The starting design was a 113-residue nanobody that lay across a helix, a loop and a neighbouring strand of its target, the arsenate reductase of Nonomuraea. Every structure and effect described here was computed, and none was measured.

Target sequence: MEIWINPACSKCRSALSVLDAEAAEYTVRRYLDDPPDEAEIREVLTRLGLEPWDIARTGEARAAELGMDAWPRDAQTRDRWICALAEHPILIQRPIITADDGSAVIGRSEEAVRDALSRPSPGDAGA

Starting nanobody: EVQLVESGGGVVQPGGSLRLSCVASRIISRLDSMAWYRQTPGNQRDWLATIISGDIQLYADSVKGRFTVSRDNAKNTVYLQMNSLRPEDTALYYCRDKSTNYWGQGTLVTVSS

Predicted complex (target, then binder):
């Protein structure tokens, strides 16, 4: 399990507290210091079952500077959204929790974080 | 690769203070996320505090305001400062490296009159 965090984000700190209370095994990624490239963003969107506009923080000043509220949300603009998330990782919704089963969640509620913990690891499913 | 050794446990009266230390062997640059837990007989380990890279501190509600986690990277050490100790704080205290999932051996804290 890996968790993508911004240390200044209260939802990230809340997610970490839930994981630690359950003694979960995880690694931390500070995605603003170690940003995902476009390939990683495409992979995480597949794991989430979401589109890039579903994980874009369009309330950010950077989103306003890019005019993202006017961007279409369709197949023709999908790569434009992904490129913007890779170039400006502050736009990525956090925390993102990648589970060992190849799925992911947006860990912005205790329920979502606990849902990620309930997902079996492929290597550890029988244990 | 990473070994963790807790120390600083002992017997203390209620209202007293102790500082626990967790020393990691060899690799200072690998202490990205460290946590403290405690365990009483017959119970699961309870999470107490986490420190991430020295700038994020998280606390369980049961210890918030009484316990402080800190680190000294030069000494490859994480500390748990415990103040206003109560008899219910009596437990075996463990540190954990979250990145490698290594646990220390534990240090015993006894709070009694």
């Amino acid at each position: 399990m890996e968790i993508w965090i911004n240390p200044a984000c209260s939802k990230c700190r809340s997610a970490l507290s839930v994981l630690d209370a359950e003694a979960a095994e995880y690694t931390v990624r500070r995605y603003l210091d170690d940003p995902p490239d476009e390939a990683e963003i495409r992979e995480v969107l597949t794991r989430l079952g979401l589109e890039p506009w579903d994980i874009a923080r369009t309330g950010e000043a950077r989103a306003a500077e890019l005019g993202m509220d006017a961007w279409p949300r369709d197949a023709q603009t999908r790569d434009r959204w992904i490129c913007a998330l890779a170039e400006h990782p502050i736009l990525i919704q956090r925390p993102i929790i990648t589970a060992d089963d190849g799925s992911a969640v947006i860990g912005r509620s205790e329920e979502a974080v606990r849902d990620a913990l309930s997902r079996p690891s492929p290597g550890d499913a029988g244990a | 690769e990473v070994q963790l050794v807790e120390s600083g446990g002992g017997v203390v009266q209620p209202g007293g203070s102790l500082r626990l230390s967790c020393v990691a062997s060899r690799i200072i640059s690998r202490l990205d996320s460290m946590a403290w837990y405690r365990q009483t007989p017959g119970n699961q380990r309870d999470w107490l505090a986490t420190i991430i890279s020295g700038d994020i501190q998280l606390y369980a509600d049961s210890v918030k305001g009484r316990f402080t986690v800190s680190r000294d990277n030069a000494k490859n050490t994480v500390y748990l400062q415990m103040n206003s100790l109560r008899p219910e704080d009596t437990a075996l205290y463990y540190c954990r490296d979250k990145s490698t999932n290594y646990w220390g051996q534990g240090t015993l804290v006894t709070v009694s009159s």

Numbering is sequential along each chain rather than by an antibody scheme. The nanobody's framework residue Trp47 rested on the target helix, whose Asp20 accepted hydrogen bonds from binder Tyr37 and Thr50 and formed a salt bridge with binder Lys98. CDR2 covered target Arg13 and Leu16, and its Asp55 paired with target Arg30. CDR3 followed the target loop from Ala23 to Tyr26. Each round altered the current lead, initially this nanobody, and was judged against it.

The first round combined Ser33→Val in CDR1 with Thr100→Arg in CDR3, two positions without lasting target contact. Predicted binding was much weaker, and the variant could not be placed reliably on the target. The contacts did not explain the loss.

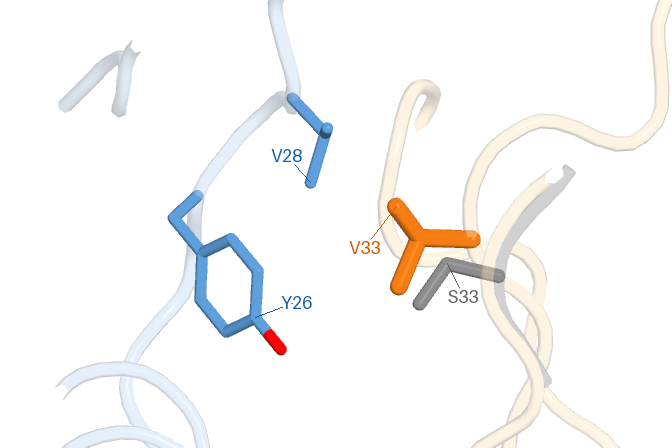
Ser33→Val, with the old side chain in gray, the new one in orange, and target Tyr26 and Val28 in blue. In every panel, a dashed line is a polar contact in that particular model; the text counts only contacts that most of the models share.

The second round made two CDR2 changes, Ser53→Tyr and Leu58→Trp. The serine had hydrogen-bonded to target Arg30, and the leucine had lain against target Arg13 and Leu16. The pair was predicted to diminish binding. Tyr53 leaned on Arg30, while Trp58 covered target Leu16 and Ser17 and bonded to Asp20. Binder Asp55 lost its salt bridge and Ile52 its contact with Leu16, suggesting that the rings disturbed their neighbours.

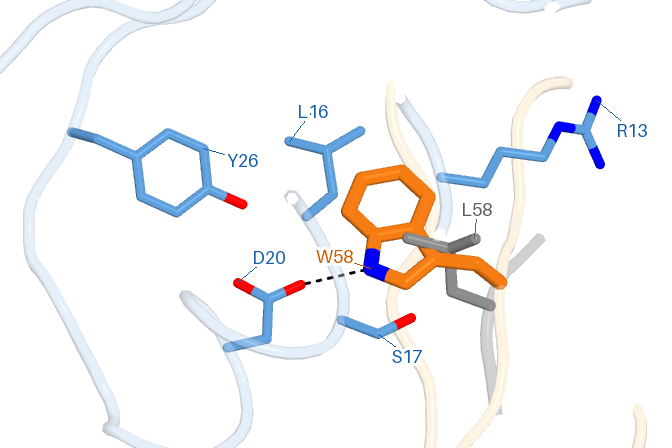
Leu58→Trp beside target Arg13, Leu16, Ser17 and Asp20.

Ile56→Asp, Leu58→Tyr and Lys98→Leu came next. The two CDR2 residues had covered target Pro7, Arg13 and Leu16, and the lysine had engaged target Asp20, Ala24 and Tyr26. These changes were predicted to destabilize the complex severely, and no dependable pose emerged. Putting a charge at a packing site while removing a salt bridge may have been too costly.

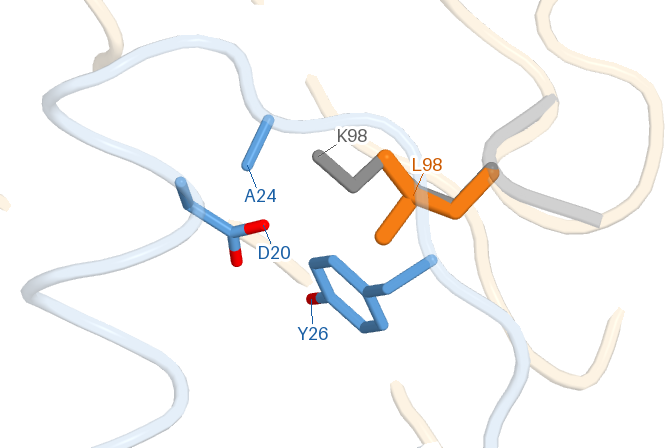
Lys98→Leu on the earlier design's pose, near target Asp20, Ala24 and Tyr26.

Round four joined Leu58→Trp, again on the target helix, with Ser33→Leu at an unengaged position and Thr50→Ser at a hydrogen bond to target Asp20. Predicted binding was essentially unchanged, so the lead stayed. Ser50 kept the bond through its hydroxyl, Leu33 reached target Tyr26, and Trp58 repeated its earlier contacts. This pointed to Tyr53 as the liability in round two, although the new partners could have offset a cost of tryptophan.

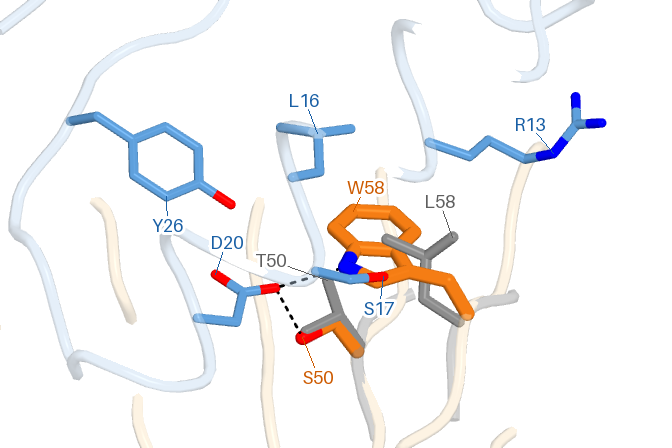
Leu58→Trp and Thr50→Ser with target Leu16, Ser17, Asp20 and Tyr26.

Round five paired Leu58→Ile, facing target Arg13 and Leu16, with Lys98→Ser, at the residue linking target Asp20, Ala24 and Tyr26. Predicted binding was stronger, and the variant became the current lead. Ile58 added contact with target Ser17. Ser98 formed a backbone-to-backbone hydrogen bond with Tyr26, which binder Ser33 now also touched and bonded to. A shorter residue at 98 may have let the chains approach closely enough to repay the lost salt bridge, though neither change was tested alone.

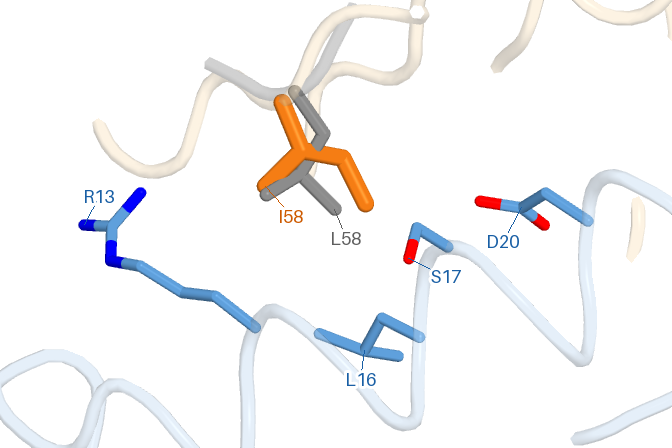
Leu58→Ile against target Arg13, Leu16, Ser17 and Asp20.

Leu31→Tyr in CDR1 and Ser99→Thr in CDR3 replaced residues that only grazed the target, at Val28 and from Glu25 to Thr27 respectively. The changes were predicted to be tolerated but were not kept. Tyr31 met target Arg30 and Thr99 bonded to the backbone of target Tyr26, so added contacts did not necessarily bring a gain.

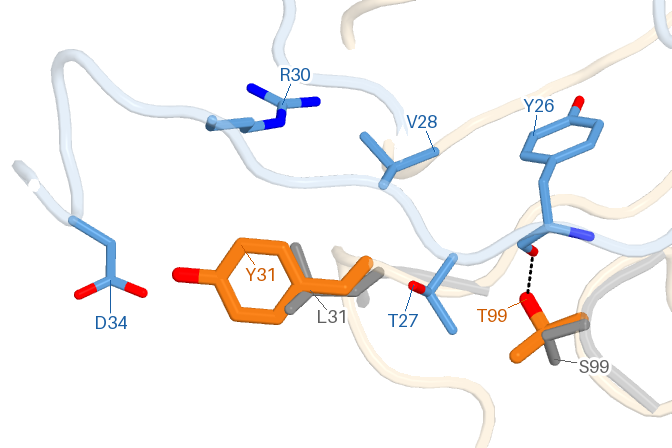
Ser99→Thr and Leu31→Tyr along target Tyr26, Thr27, Val28 and Arg30.

Round seven introduced Asp32→Glu, Ser53→Gly and Thr100→Arg, one in each CDR. Asp32 had no lasting contact, Ser53 by now only brushed target Arg30, and Thr100 skimmed target Glu25. The set was predicted to boost binding and was carried forward as the current lead. Glu32 lay against target Val28 and formed a salt bridge with Arg30, which also gained a backbone hydrogen bond from binder Ile52 but lost contact with Ile56. Gly53 and Arg100 stayed marginal. Glutamate's reach and glycine's flexibility were both plausible contributors. The presence of Arg100 here also cast suspicion on Val33 in round one.

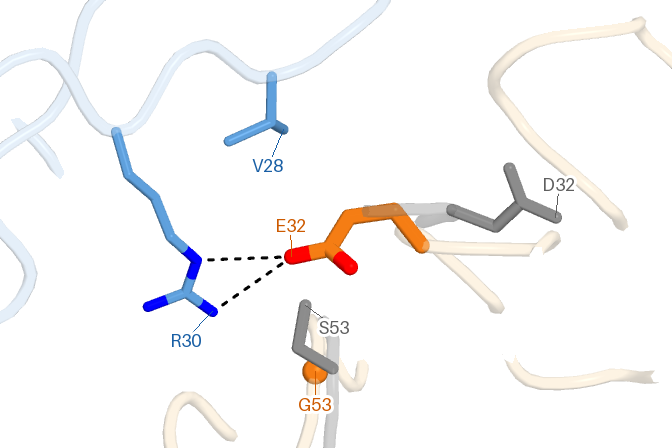
Asp32→Glu and Ser53→Gly beside target Val28 and Arg30.

Round eight combined the reversal Glu32→Asp with Ile52→Leu. Both old residues had engaged target Val28 and Arg30, and the isoleucine also touched Leu16. Predicted binding hardly moved, and the lead was retained. Asp32 disengaged and Leu52 lost Leu16, but the binder's own Arg30 made a salt bridge with target Asp33 and a backbone hydrogen bond with target Arg30, despite their like charges. These contacts may have compensated, making the Glu32 bridge dispensable.

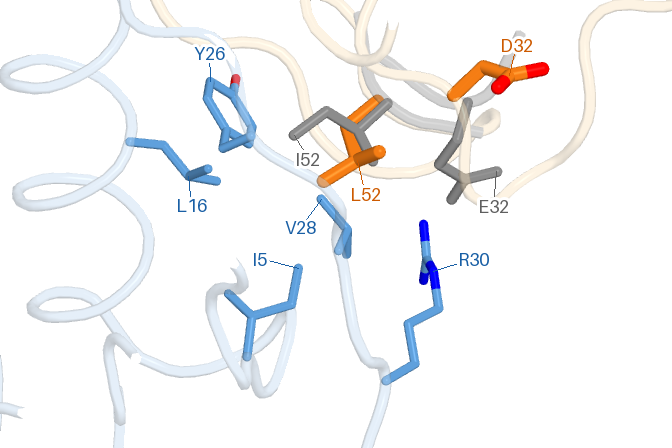
Ile52→Leu and Glu32→Asp with target Leu16, Val28 and Arg30.

Gln57→Lys and Ser99→Ala followed. The CDR2 glutamine had a backbone hydrogen bond with target Arg13, while the serine lay at the fringe of the target loop. The predicted effect was neutral, and neither was adopted. Lys57 only brushed Arg13 and Ala99 remained peripheral, suggesting that neither that bond nor the serine hydroxyl mattered much.

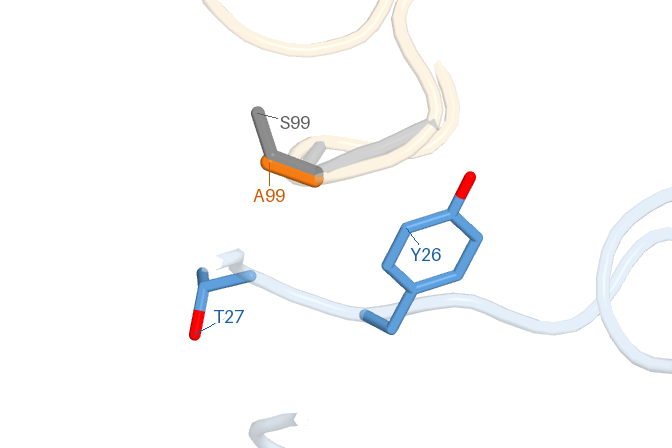
Ser99→Ala near target Tyr26 and Thr27.

In round ten, Ile58→Ser altered the residue covering target Arg13 and Leu16, and Arg96→Leu the CDR3 residue bonded to the backbone of target Ala23 and Ala24. The combination was predicted to be highly damaging, with no trustworthy placement. Serine offers little nonpolar surface and a leucine side chain cannot donate hydrogen bonds, so either could have been responsible.

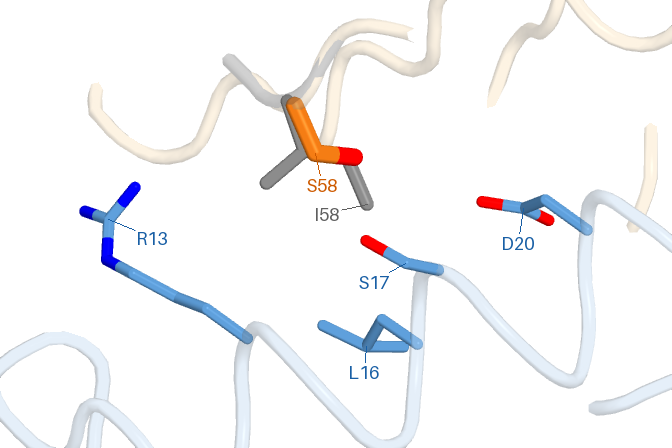
Ile58→Ser on the earlier design's pose, facing target Arg13, Leu16 and Ser17.

Glu32→Gln and Ile52→Tyr then changed two residues that held target Val28 and Arg30. Predicted binding was far weaker. Gln32 now met target Asp20, Tyr52 lay on target Arg13, Leu16 and Ser17, and binder Ser33 and Trp47 lost Tyr26 and Ala21 respectively. The nanobody appeared to have shifted. Because the Glu32 bridge had been dispensable in round eight, the bulky ring was the likelier cause.

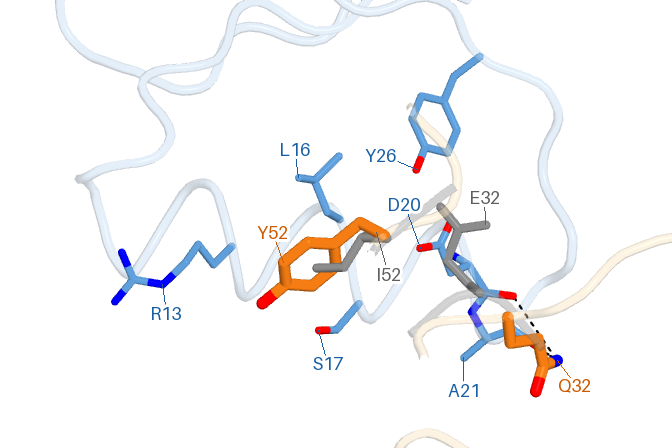
Ile52→Tyr and Glu32→Gln near target Arg13, Leu16 and Asp20, with the old binder laid onto the new pose.

Round twelve comprised Ile52→Phe between target Leu16 and Val28, Arg96→Leu at the bonds to target Ala23 and Ala24, and Ser99→Trp at the rim. It was predicted to diminish binding greatly and yielded no reliable complex. An aromatic residue at 52 and the removal of Arg96 had each accompanied an earlier loss, and their effects could not be separated.

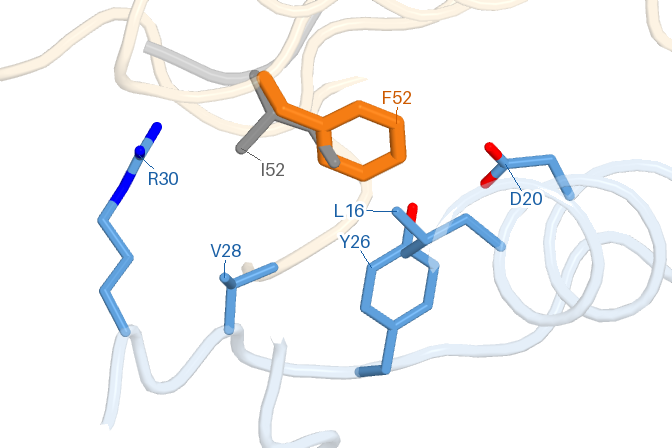
Ile52→Phe on the earlier design's pose, among target Leu16, Tyr26 and Val28.

Next, Ile52→Gly was coupled with Ser98→Ala, at the residues resting on target Leu16 and Val28 and on target Tyr26 respectively. The pair was predicted to destabilize the complex markedly, leaving its geometry uncertain. Alanine could in principle keep the backbone bond to Tyr26, so lost nonpolar packing at 52 was the simpler explanation, though the serine hydroxyl may also have mattered.

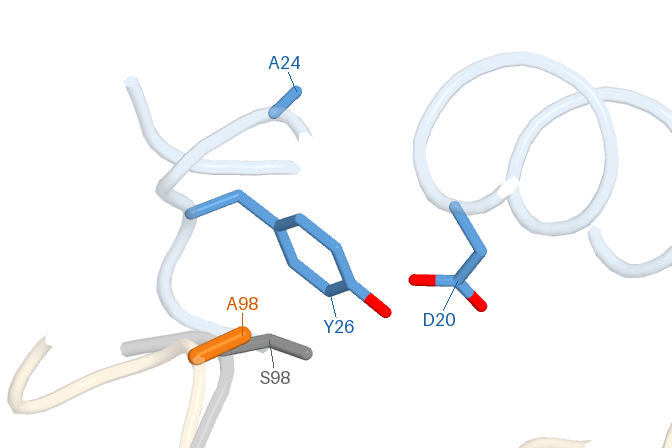
Ser98→Ala on the earlier design's pose, beside target Asp20, Ala24 and Tyr26.

Round fourteen made Ser33→Glu, Arg96→Asn and Asn101→Tyr along the target loop, where the old residues had met Tyr26, the Ala23 and Ala24 backbone, and Glu25 respectively. Much weaker binding was predicted. Glu33 still held Tyr26, but Asn96 made no lasting contact and Tyr101 scarcely reached Glu25. Although binder Arg100 moved onto Ala23 and Ala24, Tyr37 lost its contacts and Ser98 its backbone bond. Asparagine was probably too short to secure the loop as arginine had.

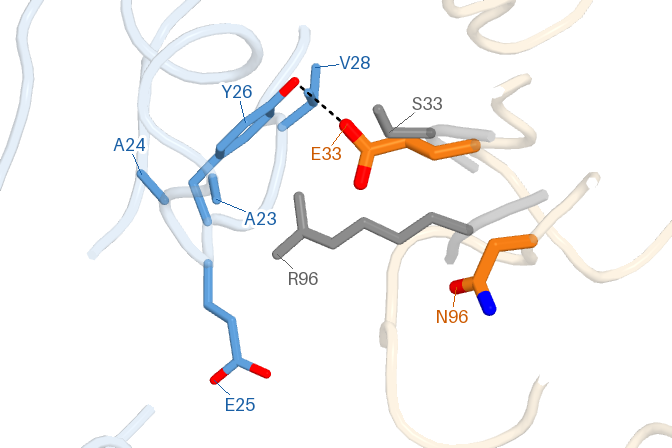
Ser33→Glu and Arg96→Asn along target Ala23, Ala24, Glu25 and Tyr26.

Ile52→Val, facing target Leu16 and Val28, was then tried with Asn101→Asp, facing target Glu25. Both together were predicted to be tolerated, without displacing the lead. Val52 gave up Leu16 but kept Val28 and the backbone bond to target Arg30, so a smaller branched residue seemed sufficient. Asp101 stayed against Glu25 despite their like charges, perhaps because solvent screened them.

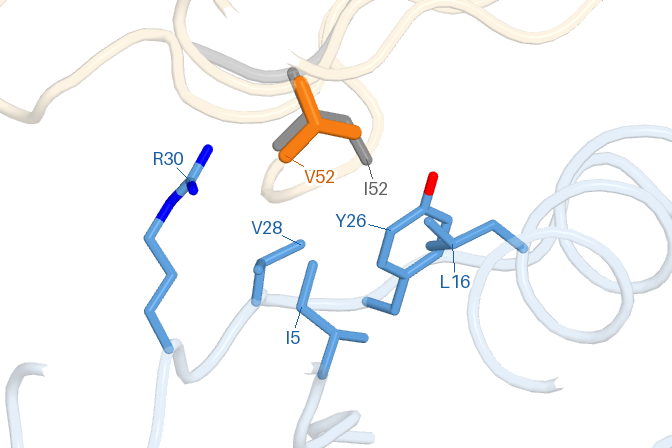
Ile52→Val among target Ile5, Leu16, Val28 and Arg30.

Round sixteen applied Thr50→Arg and Ser98→Ala to the residues hydrogen-bonded to target Asp20 and Tyr26. This was predicted to be severely damaging, and no convincing arrangement was found. Arginine complements aspartate in charge but may not have fitted a space suited to threonine or serine. Ala98, now present in two large losses, could not be excluded either.

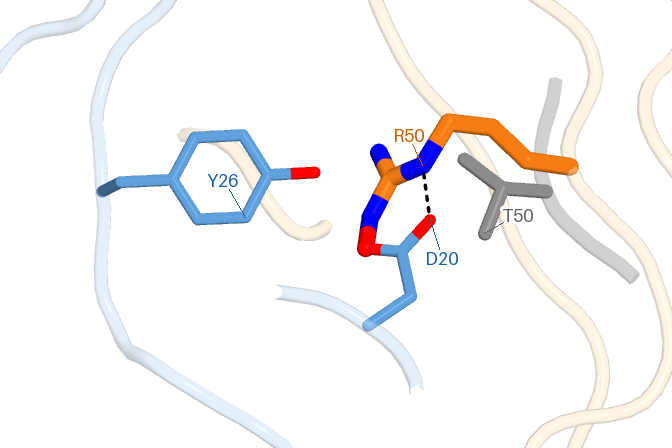
Thr50→Arg beside target Asp20 and Tyr26.

Ile52→Leu returned alongside Gln57→Ser, replacing the isoleucine on target Leu16, Val28 and Arg30 and the glutamine bonded to target Arg13. Predicted binding was weaker. Leu52 only skimmed its neighbours and Ser57 disengaged. Binder Gly53 gained a backbone bond to Arg30, but Glu32 and Asp55 both lost their salt bridges to it. Since Leu52 had been tolerated before, the loosening probably reflected Ser57 or the combination.

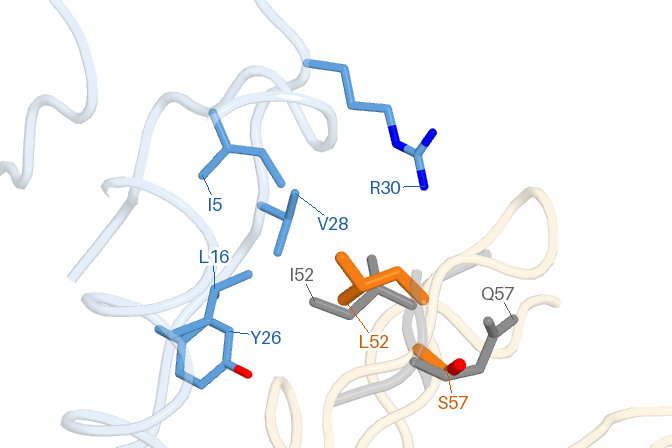
Ile52→Leu and Gln57→Ser with target Leu16, Val28 and Arg30.

In CDR3, Ser98→Asn and Ser99→Arg replaced the serine bonded to target Tyr26 and its lightly engaged neighbour. Binding was predicted to stay about level, and the lead stood. Asn98 preserved the backbone bond and added hydrogen bonds to target Asp20 and Tyr26, while Arg99 lay against target Thr27. The new bonds may only have repaid the cost of stripping water from polar groups.

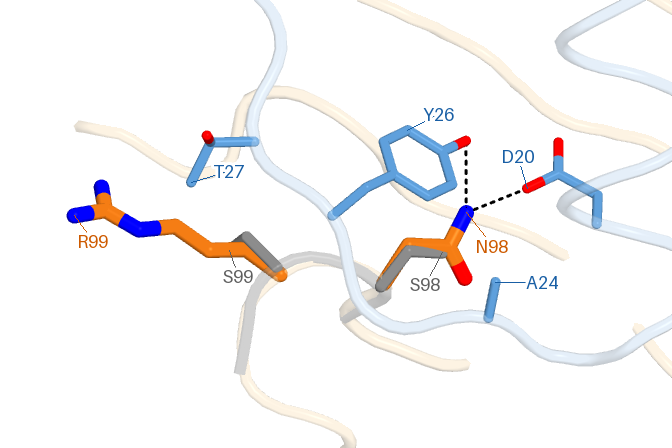
Ser98→Asn and Ser99→Arg near target Asp20, Tyr26 and Thr27.

Round nineteen combined Ser33→Gln at target Tyr26, Ile52→Phe at target Leu16 and Val28, and Ile58→Met at target Arg13 and Leu16. The changes were predicted to diminish binding sharply, and the nanobody had no well-defined position. This was consistent with crowding by a ring at 52, although that change was never made alone.

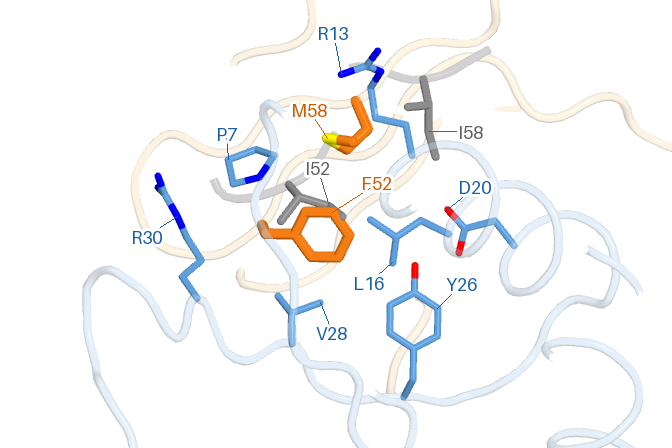
Ile52→Phe and Ile58→Met with target Arg13, Leu16, Tyr26 and Val28.

The best design was therefore the lead from round seven, carrying Asp32→Glu, Ser53→Gly, Leu58→Ile, Lys98→Ser and Thr100→Arg. Its predicted binding was much stronger than that of the starting design, and its interface was modelled with confidence.

Final nanobody: EVQLVESGGGVVQPGGSLRLSCVASRIISRLESMAWYRQTPGNQRDWLATIIGGDIQIYADSVKGRFTVSRDNAKNTVYLQMNSLRPEDTALYYCRDSSRNYWGQGTLVTVSS

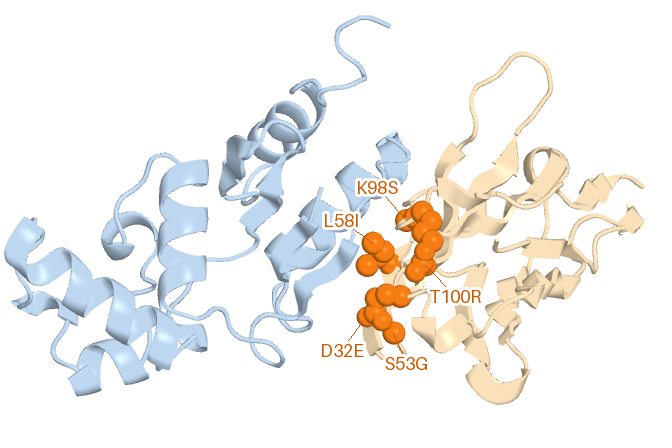
The final complex, with the target in pale blue, the binder in pale orange and the side chains that differ from the start as orange spheres.

Overall, the predictions favored branched aliphatic residues at binder positions 52 and 58, covering target Arg13, Leu16 and Val28. Isoleucine served at both. Position 52 also accepted valine and, in one setting, leucine, whereas every variant with glycine or an aromatic ring there was predicted to bind far more weakly. Around target Asp20 and Tyr26, they favored small polar binder residues: threonine or serine at 50, serine or asparagine at 98, and serine at 33, where leucine was also tolerated. Framework Tyr37 and Trp47 supported this region and were never varied.

The predictions also favored keeping binder Arg96 against the backbone of target Ala23 and Ala24, and an acidic partner for target Arg30, supplied by Asp55 and the more dispensable Glu32. Binder positions 31, 99 and 101 accepted some substitutions without gain. The changes to avoid, each inferred from combined rather than single changes, were replacement of Arg96, a ring or glycine at 52, serine at 58, arginine at 50, valine at 33 and nonpolar residues at 98.